Target: DUF1934 domain-containing protein, from Bacillota: MLMISGDSMKKHIVVKQKHLYTGERNLMFEGKAFFSNTDGCIRLSYTEGHSDTQVSVEAGEDELRITRDGEIITRLSFRHQLETTGSLLSEFGTIDIGVFTHKYIKKENIIAIEYDILSGGEVTDGYRILWIIKEEQA
Starting binder, a nanobody: EVQLVESGGGLVQAGESLRLSCAASGSISRYLRVGWYRQPPGKQREGVAAIILNPFIKYAESVKGRFAISKANAKNTVYLQMNSLRPEDTAVYYCKVLNFIGKYWGQGTQVTVSS

Modelled complex:
């Protein structure tokens, strides 16, 4: 199978999380990620070392999609001001979850989402995730 | 770092109940999954019950209706209520936390169910 896209490269990124209702902040990842930007769709791929989770992010104009492939396989999508349905797959089975996206911001070096997790139409948690894509050394 | 300490194991007769506790220490962020796993004698570790992305709860088929997982946020503690115990529930029981930073295991607590 041929390698996809010849413009893939590694960039240093920082991924931060904030819990919307407690204010807790966490550094989710810092390090090198595979990066591409084709026709305004930014793609990031990296491994979270502590969990051995492969993370894939596709940030398009109107939708961001995340796949986290580890002990739990998570597929979520985010659309500004809309509700979407995601899934969690584990050895215990599959859970469908609701996601309401308050904000989706995509700029050249910054991607951000702010969202709620829903169960039965009720907010159960909320997060802001920020991907900071560092410029190459001058 | 998160440290996890299980307690509440012991020797019981079939049909009796036990309640396991898993106390977390240190700095804790929000978790993706917190749960209980067990390793029966001579077997691989297997999942028992989990709370996944709060409030979603899942159980292994062999324990549904008998075991109940819960948590007390104010105490940073996760519980496993085990009712109607059977000899095949004999195992070392482990608590595990998965968050965005890493995975953390407890040291285990022995549960032995005699006939």

Structures and outcomes here are computed, not measured: each change in binding reflects how a structure prediction model rates that variant's interface. Residues are numbered sequentially along each chain.

## Mutant 1: R30W

Problem: Arg30, in the binder's CDR1, only grazes the target's Glu24. What does a swap to a large aromatic do?

Solution: Predicted binding is essentially unchanged, and the incumbent stays. Trp30 packs on target Gln17, His19, Glu24 and Tyr127 and hydrogen-bonds to Glu24, while binder Leu53 gains Ile117. The added contact may be offset by the loss of arginine's positive charge near Glu24.

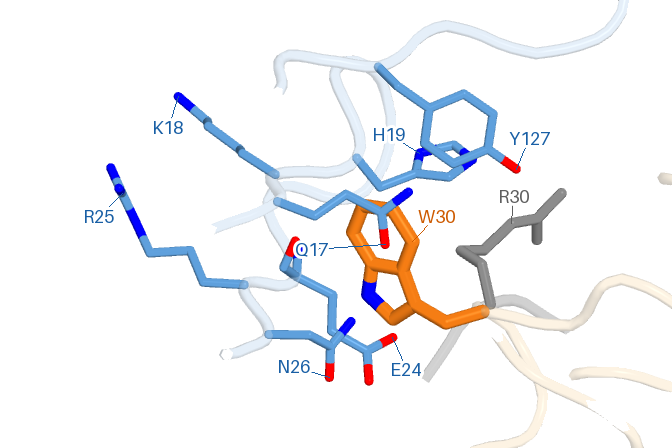
R30W, with the old side chain in gray, the new one in orange and target residues including His19, Glu24 and Tyr127 in blue. The close-ups each come from a single predicted structure, whose polar contacts are dashed; the description keeps to bonds found in a majority of the models.

## Mutant 2: K103T

Problem: Lys103, in CDR3, sits lightly against target Glu71. Does a short, neutral threonine serve as well?

Solution: This mutant is predicted to bind worse, so the incumbent stays. The model no longer places the binder with confidence, and new contacts can't be read. Losing a positive charge near an acidic residue is a likely reason.

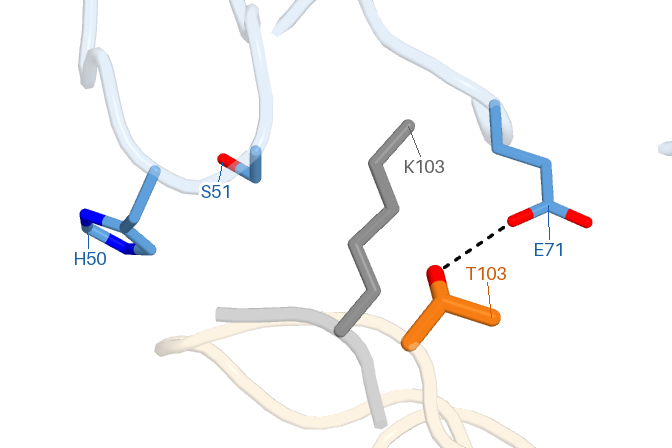
K103T, shown with target His50, Ser51 and Glu71.

## Mutant 3: S29N + A50D + I52N + L53D

Problem: Ser29 (CDR1) lies near target Glu24. In CDR2, Ala50 packs on Phe92, Ile52 on Ile95 and Leu53 on Leu88. Can this stretch become more polar?

Solution: The modelled interface deteriorates, and the incumbent is kept. No reliable pose emerges. Polar and charged groups probably suit the target's Phe92, Ile95 and Leu88 poorly, though four swaps at once hide each one's share.

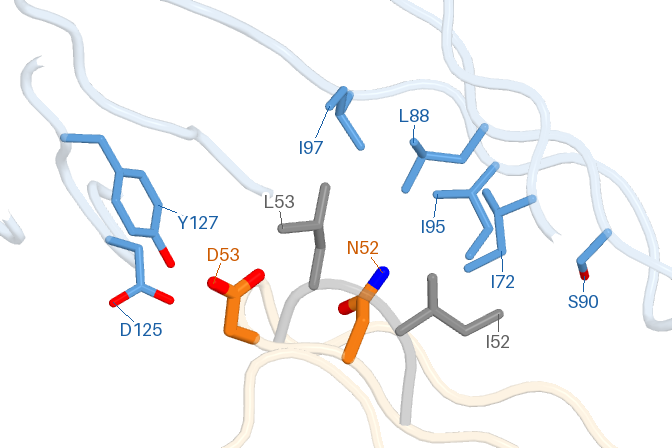
I52N and L53D laid onto the earlier design's pose, near target Leu88, Ile95 and Ile97.

## Mutant 4: I101E

Problem: Ile101, in CDR3, makes slight contact with target His50. What happens if it becomes negatively charged?

Solution: No real change in predicted binding; the incumbent holds. Glu101 still has only light contact, now with His50 and Ser51. A residue so loosely engaged probably has little influence either way.

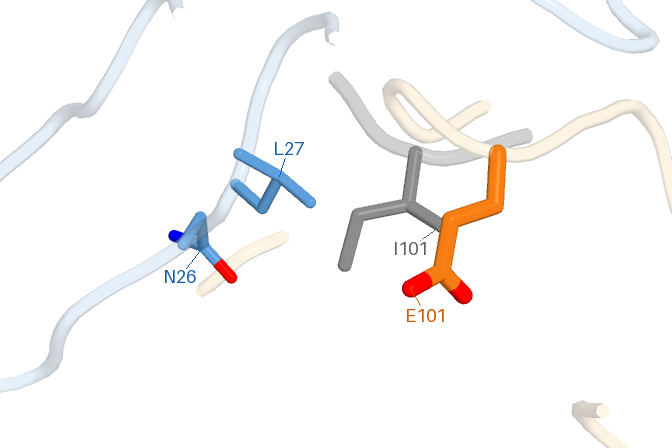
I101E, shown with target Asn26 and Leu27.

## Mutant 5: S29N + R30K + L53D + F56I

Problem: Ser29 and Arg30 (CDR1) both skim target Glu24. In CDR2, Leu53 packs on Leu88, and Phe56 on Ile95, Ile97 and Ser119. Do these four swaps work together?

Solution: Predicted binding is weaker, and the incumbent remains. The pose is too uncertain to show what the new residues touch. Asp53 puts a charge beside greasy Leu88, which may contribute, but the swaps aren't separated.

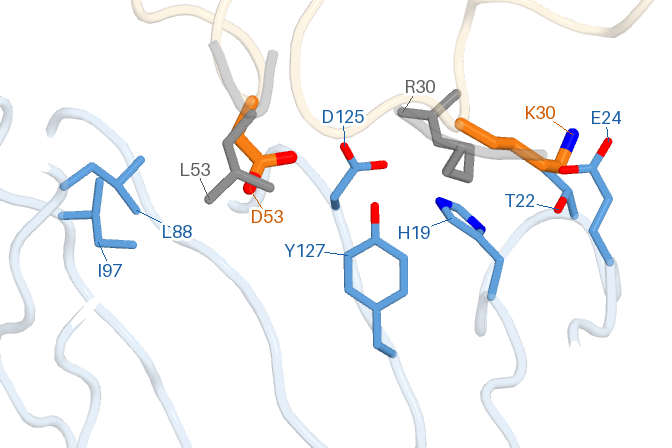
R30K and L53D laid onto the earlier design's pose, near target Glu24, Leu88 and Ile97.

## Mutant 6: I52F

Problem: Ile52, in the middle of CDR2, packs on target Ile95. Is there use for a larger, aromatic side chain?

Solution: The modelled interface improves, and this mutant becomes the incumbent. Phe52 keeps Ile95 and adds Ile72, Leu88, Ser90 and Phe92, while Phe56 gives up Ile97. The broader hydrophobic surface of phenylalanine likely explains the gain.

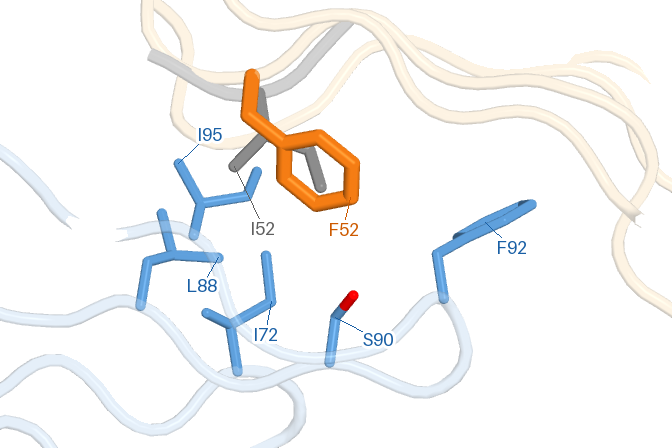
I52F, shown with target Ile72, Leu88, Ser90, Phe92 and Ile95.

## Mutant 7: S27T + R33Y + L53D + F56Y

Problem: Ser27 (CDR1) lies close to target Glu24. Arg33, also CDR1, forms salt bridges with Glu71 and Glu91 and packs on Ile72. In CDR2, Leu53 packs on Leu88 and Ile97, and Phe56 on Ile95 and Ser119. How does the interface take all four swaps?

Solution: It is predicted to bind far worse, leaving the incumbent in place. The binder has no dependable placement. Tyr33 lacks the positive charge that paired with two glutamates, a plausible cause among several.

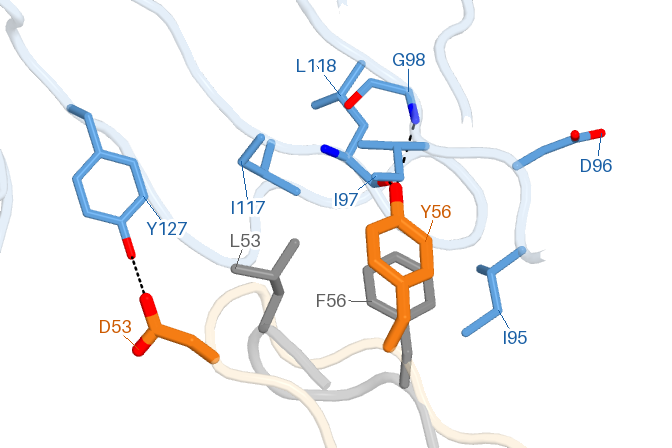
L53D and F56Y, shown with target Ile95, Ile97 and Tyr127.

## Mutant 8: A50V + L53N + N54D + F56R

Problem: All four positions are in CDR2. Ala50 packs on target Phe92, Leu53 on Leu88 and Ile97, and Phe56 on Ile95 and Ser119; Asn54 just reaches Thr124. Can the loop be rebuilt this way?

Solution: Predicted binding drops sharply, and the incumbent stands. No contacts can be assigned with confidence. Arg56 brings charge to a spot beside Ile95, which may hurt, but the blame can't be divided.

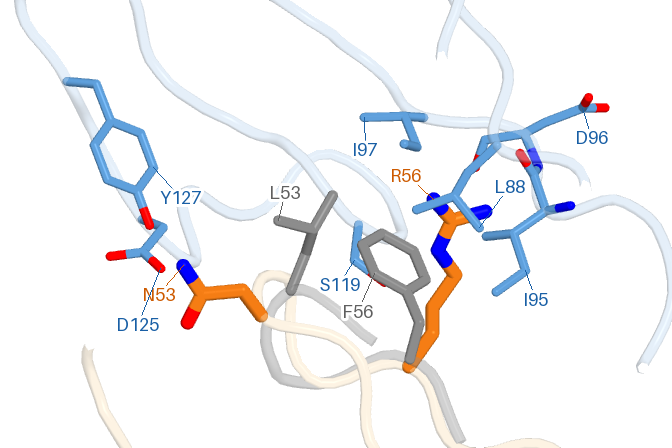
L53N and F56R laid onto the earlier design's pose, near target Leu88, Ile95 and Ser119.

## Mutant 9: R30H + N54H + K58V + F100Q

Problem: In CDR1, Arg30 now packs on target Glu24 and forms a salt bridge with it. In CDR2, Asn54 touches Thr124 lightly and Lys58 packs on Phe92 and Ile95. In CDR3, Phe100 packs on Gln17, Met28 and Arg68. What if all four change?

Solution: The modelled interface deteriorates badly, so the incumbent stays. Its geometry is unresolved. Gln100 lacks the aromatic ring that packed on Met28, one possible factor of four.

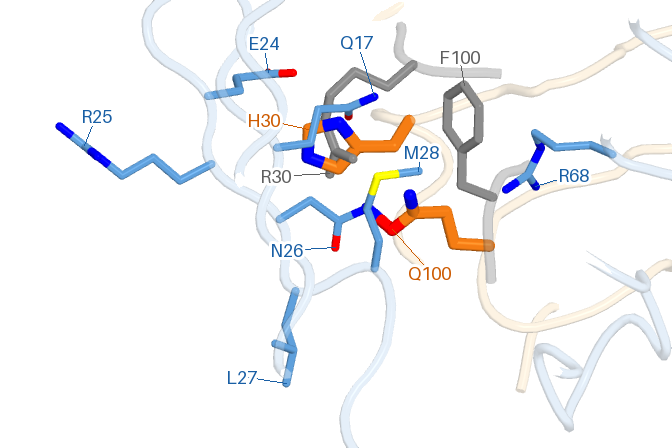
R30H and F100Q, shown with target Gln17, Glu24, Met28 and Arg68.

## Mutant 10: L53P + N54D + Y59H + K96D

Problem: In CDR2, Leu53 packs on target Leu88 and Ile97, Asn54 brushes Thr124 and Tyr59 brushes Phe92. In CDR3, Lys96 forms a salt bridge with Glu71. Can these be exchanged together?

Solution: This one, too, is predicted to bind much worse; the incumbent is unchanged. The model settles on no clear pose. Asp96 would set a negative charge facing Glu71, so repulsion is a likely contributor.

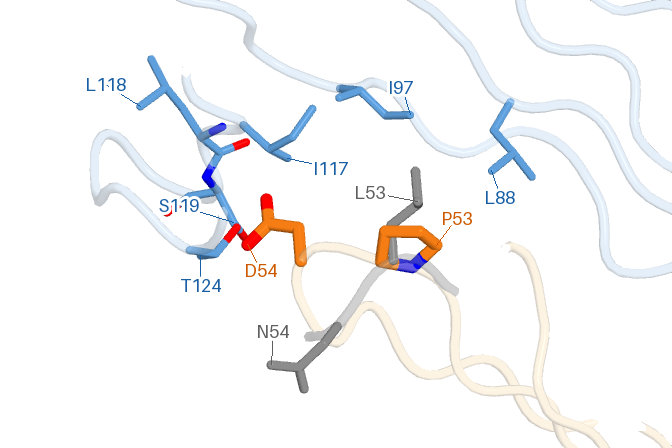
L53P and N54D laid onto the earlier design's pose, near target Leu88, Ile97 and Thr124.

## Mutant 11: S29L

Problem: Ser29, in CDR1, hydrogen-bonds to target Glu24. What does a hydrophobic leucine do instead?

Solution: Predicted binding stays level, and so does the incumbent. Leu29 finds no lasting contact of its own. Elsewhere Phe56 packs on Ile97 again, while Tyr37 loses its packing on Glu91; these small shifts may roughly cancel.

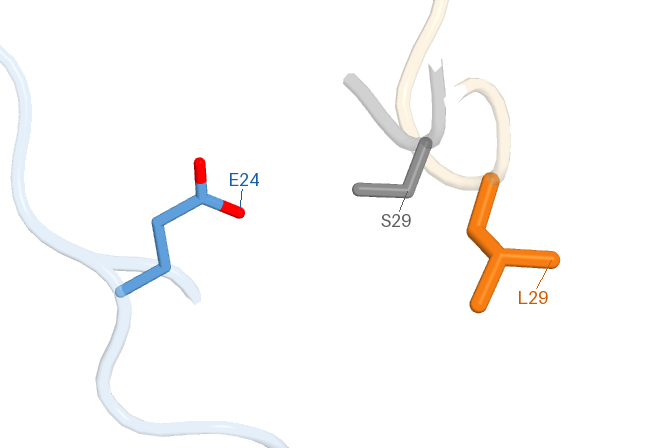
S29L, shown with target Glu24.

## Mutant 12: L53Y

Problem: Leu53, in CDR2, packs on target Leu88 and Ile97. Can a tyrosine, larger and partly polar, take over?

Solution: Predicted binding is weaker, and the incumbent is retained. Tyr53 merely skims Tyr127. The lost packing on Leu88 and Ile97 is the likely reason: a bigger side chain doesn't guarantee more contact.

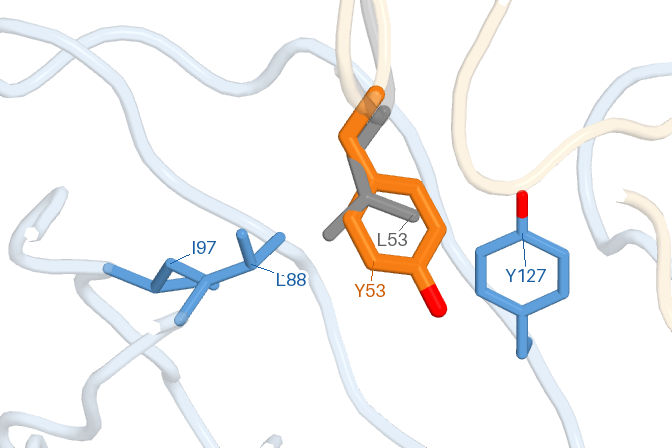
L53Y, shown with target Leu88, Ile97 and Tyr127.

## Mutant 13: S27E + R30H + F52Y + F56H

Problem: In CDR1, Ser27 lies near target Glu24, and Arg30 packs on it and forms a salt bridge with it. In CDR2, Phe52 packs on Ile72, Leu88, Ser90, Phe92 and Ile95, and Phe56 on Ile95 and Ser119. Do these swaps preserve the fit?

Solution: The predicted loss is large; the incumbent stays. No firm pose remains to compare. Glu27 adds negative charge near Glu24, which may repel, but no single swap can be singled out.

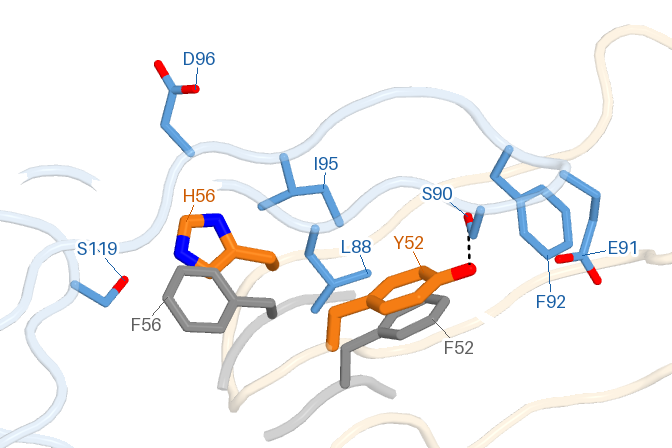
F52Y and F56H, shown with target Leu88, Phe92 and Ile95.

## Mutant 14: L32I

Problem: Leu32, in CDR1, lightly touches target Arg68 and Ile72. Does its close relative isoleucine behave differently?

Solution: Hardly: predicted binding is about the same, and the incumbent holds. Ile32 keeps both light contacts and adds another to Leu88. The two side chains are similar in size and greasiness, which probably explains the result.

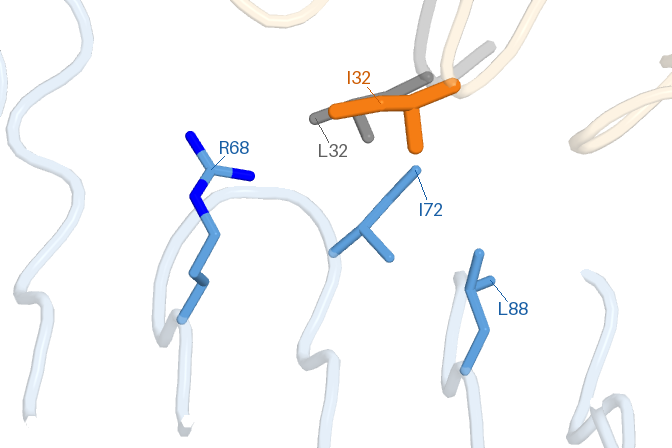
L32I, shown with target Arg68, Ile72 and Leu88.

## Mutant 15: P55V

Problem: Pro55, in CDR2, packs on target Ser119 and Thr124. What does valine offer in its place?

Solution: Predicted binding is stronger, and this mutant becomes the incumbent. Yet Val55 packs only on Thr124, so the contacts don't explain the gain.

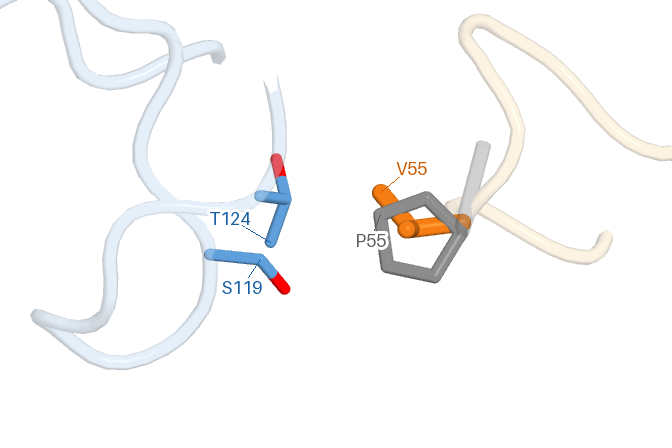
P55V, shown with target Ser119 and Thr124.

## Mutant 16: S29L + R30K + L53Y + K58Q

Problem: In CDR1, Ser29 has no steady contact and Arg30 only nears target Glu24. In CDR2, Leu53 packs on Leu88 and Ile97, and Lys58 on Phe92 and Ile95. Two of these swaps, S29L and L53Y, have been seen alone. What do all four do together?

Solution: The modelled interface improves greatly, giving a new incumbent. Leu29 packs on Thr22, and its backbone hydrogen-bonds to His19. Lys30 packs on His19 and Glu24 and forms a salt bridge with Glu24. Tyr53 packs on Leu88, Ile97, Ile117, Asp125 and Tyr127, with a backbone hydrogen bond to Thr124. Gln58 keeps its predecessor's contacts. Asn54 gains a hydrogen bond to the backbone of Thr124, Val55 regains Ser119, and Tyr37 shifts its hydrogen bond from Glu91 to Glu71. The wider contact probably helps, but the credit belongs to the set.

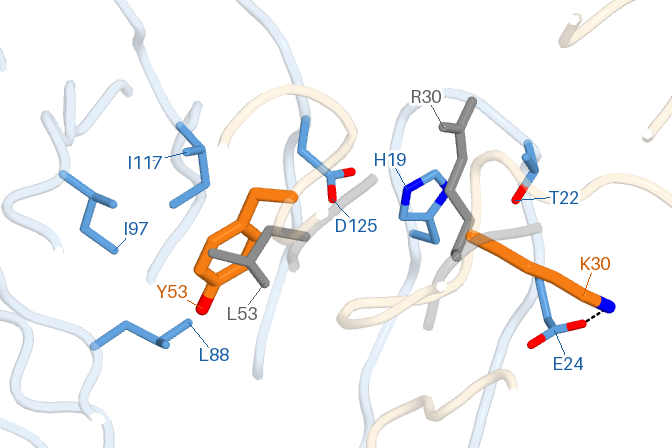
R30K and L53Y, shown with target His19, Glu24, Leu88, Ile97 and Ile117.

## Mutant 17: F56G

Problem: Phe56, in CDR2, packs on target Ile95, Ile97 and Ser119. How much rests on this one side chain?

Solution: A great deal: it is predicted to bind far worse, and the incumbent stays. The pose loses all confidence. Glycine has no side chain to fill the space, the likely reason.

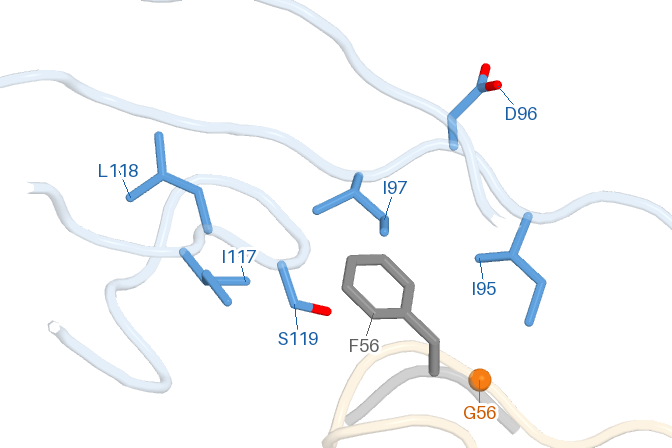
F56G, shown with target Ile95, Ile97 and Ser119.

## Mutant 18: L29F + K30R + F56G + L98F

Problem: In CDR1, Leu29 packs on target Thr22 and its backbone bonds to His19, while Lys30 packs on His19 and Glu24 and forms a salt bridge with Glu24. Phe56 (CDR2) packs on Ile95, Ile97 and Ser119, and Leu98 (CDR3) lies near Glu71. Can the other three swaps make up for F56G?

Solution: They don't; predicted binding is far weaker, and the incumbent stands. Phe98 packs on Glu71 and Ile72, and Tyr31 gains His19, Thr22 and Glu24. But Phe29 has no steady contact, Arg30 packs only on Thr22, Gly56 barely reaches Ile95, and Arg33 loses both salt bridges. The missing Phe56 ring is a likely factor, given mutant 17.

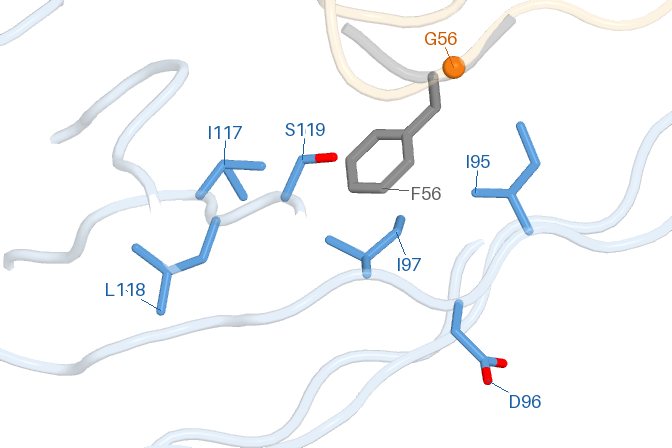
F56G in this four-swap mutant, shown with target Ile95, Ile97 and Ser119.

## The overall best

Mutant 16 is the best design overall, and its predicted gain over the start is large. It carries S29L + R30K + I52F + L53Y + P55V + K58Q.

Final design: EVQLVESGGGLVQAGESLRLSCAASGSILKYLRVGWYRQPPGKQREGVAAIFYNVFIQYAESVKGRFAISKANAKNTVYLQMNSLRPEDTAVYYCKVLNFIGKYWGQGTQVTVSS

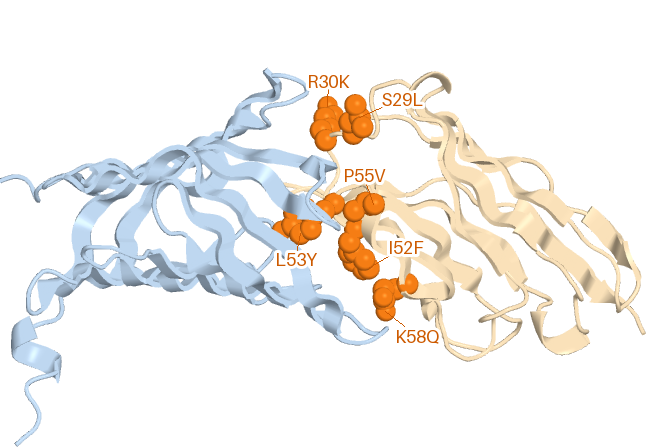
The whole final complex, target in pale blue and binder in pale orange, with side chains that differ from the start as orange spheres.

## What this target wants from a binder

The predictions favor a CDR2 that presents hydrophobic, largely aromatic side chains to the target's Leu88, Phe92, Ile95 and Ile97. Position 56 wants phenylalanine: glycine alone is very costly, and every other replacement fails in company. Position 52 favors phenylalanine over isoleucine, while asparagine and tyrosine appear only in failing sets. Position 55 favors valine over proline, for reasons the contacts leave open.

Position 53 depends on context. Tyrosine is worse alone but part of the best set; aspartate, asparagine and proline occur only in losing combinations.

Around this core, the target's acidic residues call for positive charge: Arg33 and Lys96 facing Glu71, with Arg33 also reaching Glu91. Swaps at both fail, though only in groups. Lys103 is better supported, since threonine alone is worse. Lysine at 30 pairs with Glu24 in the best design, but it also appears in a losing set, and tryptophan does about as well as arginine there. Phe100 packs on Met28 and Arg68, and its one replacement, glutamine, comes in a failing group.

Avoid removing the ring at 56, and be wary of placing acids in the hydrophobic center of CDR2 or opposite Glu71. Positions 32 and 101 tolerate the single swaps tried, so they look like freer ground.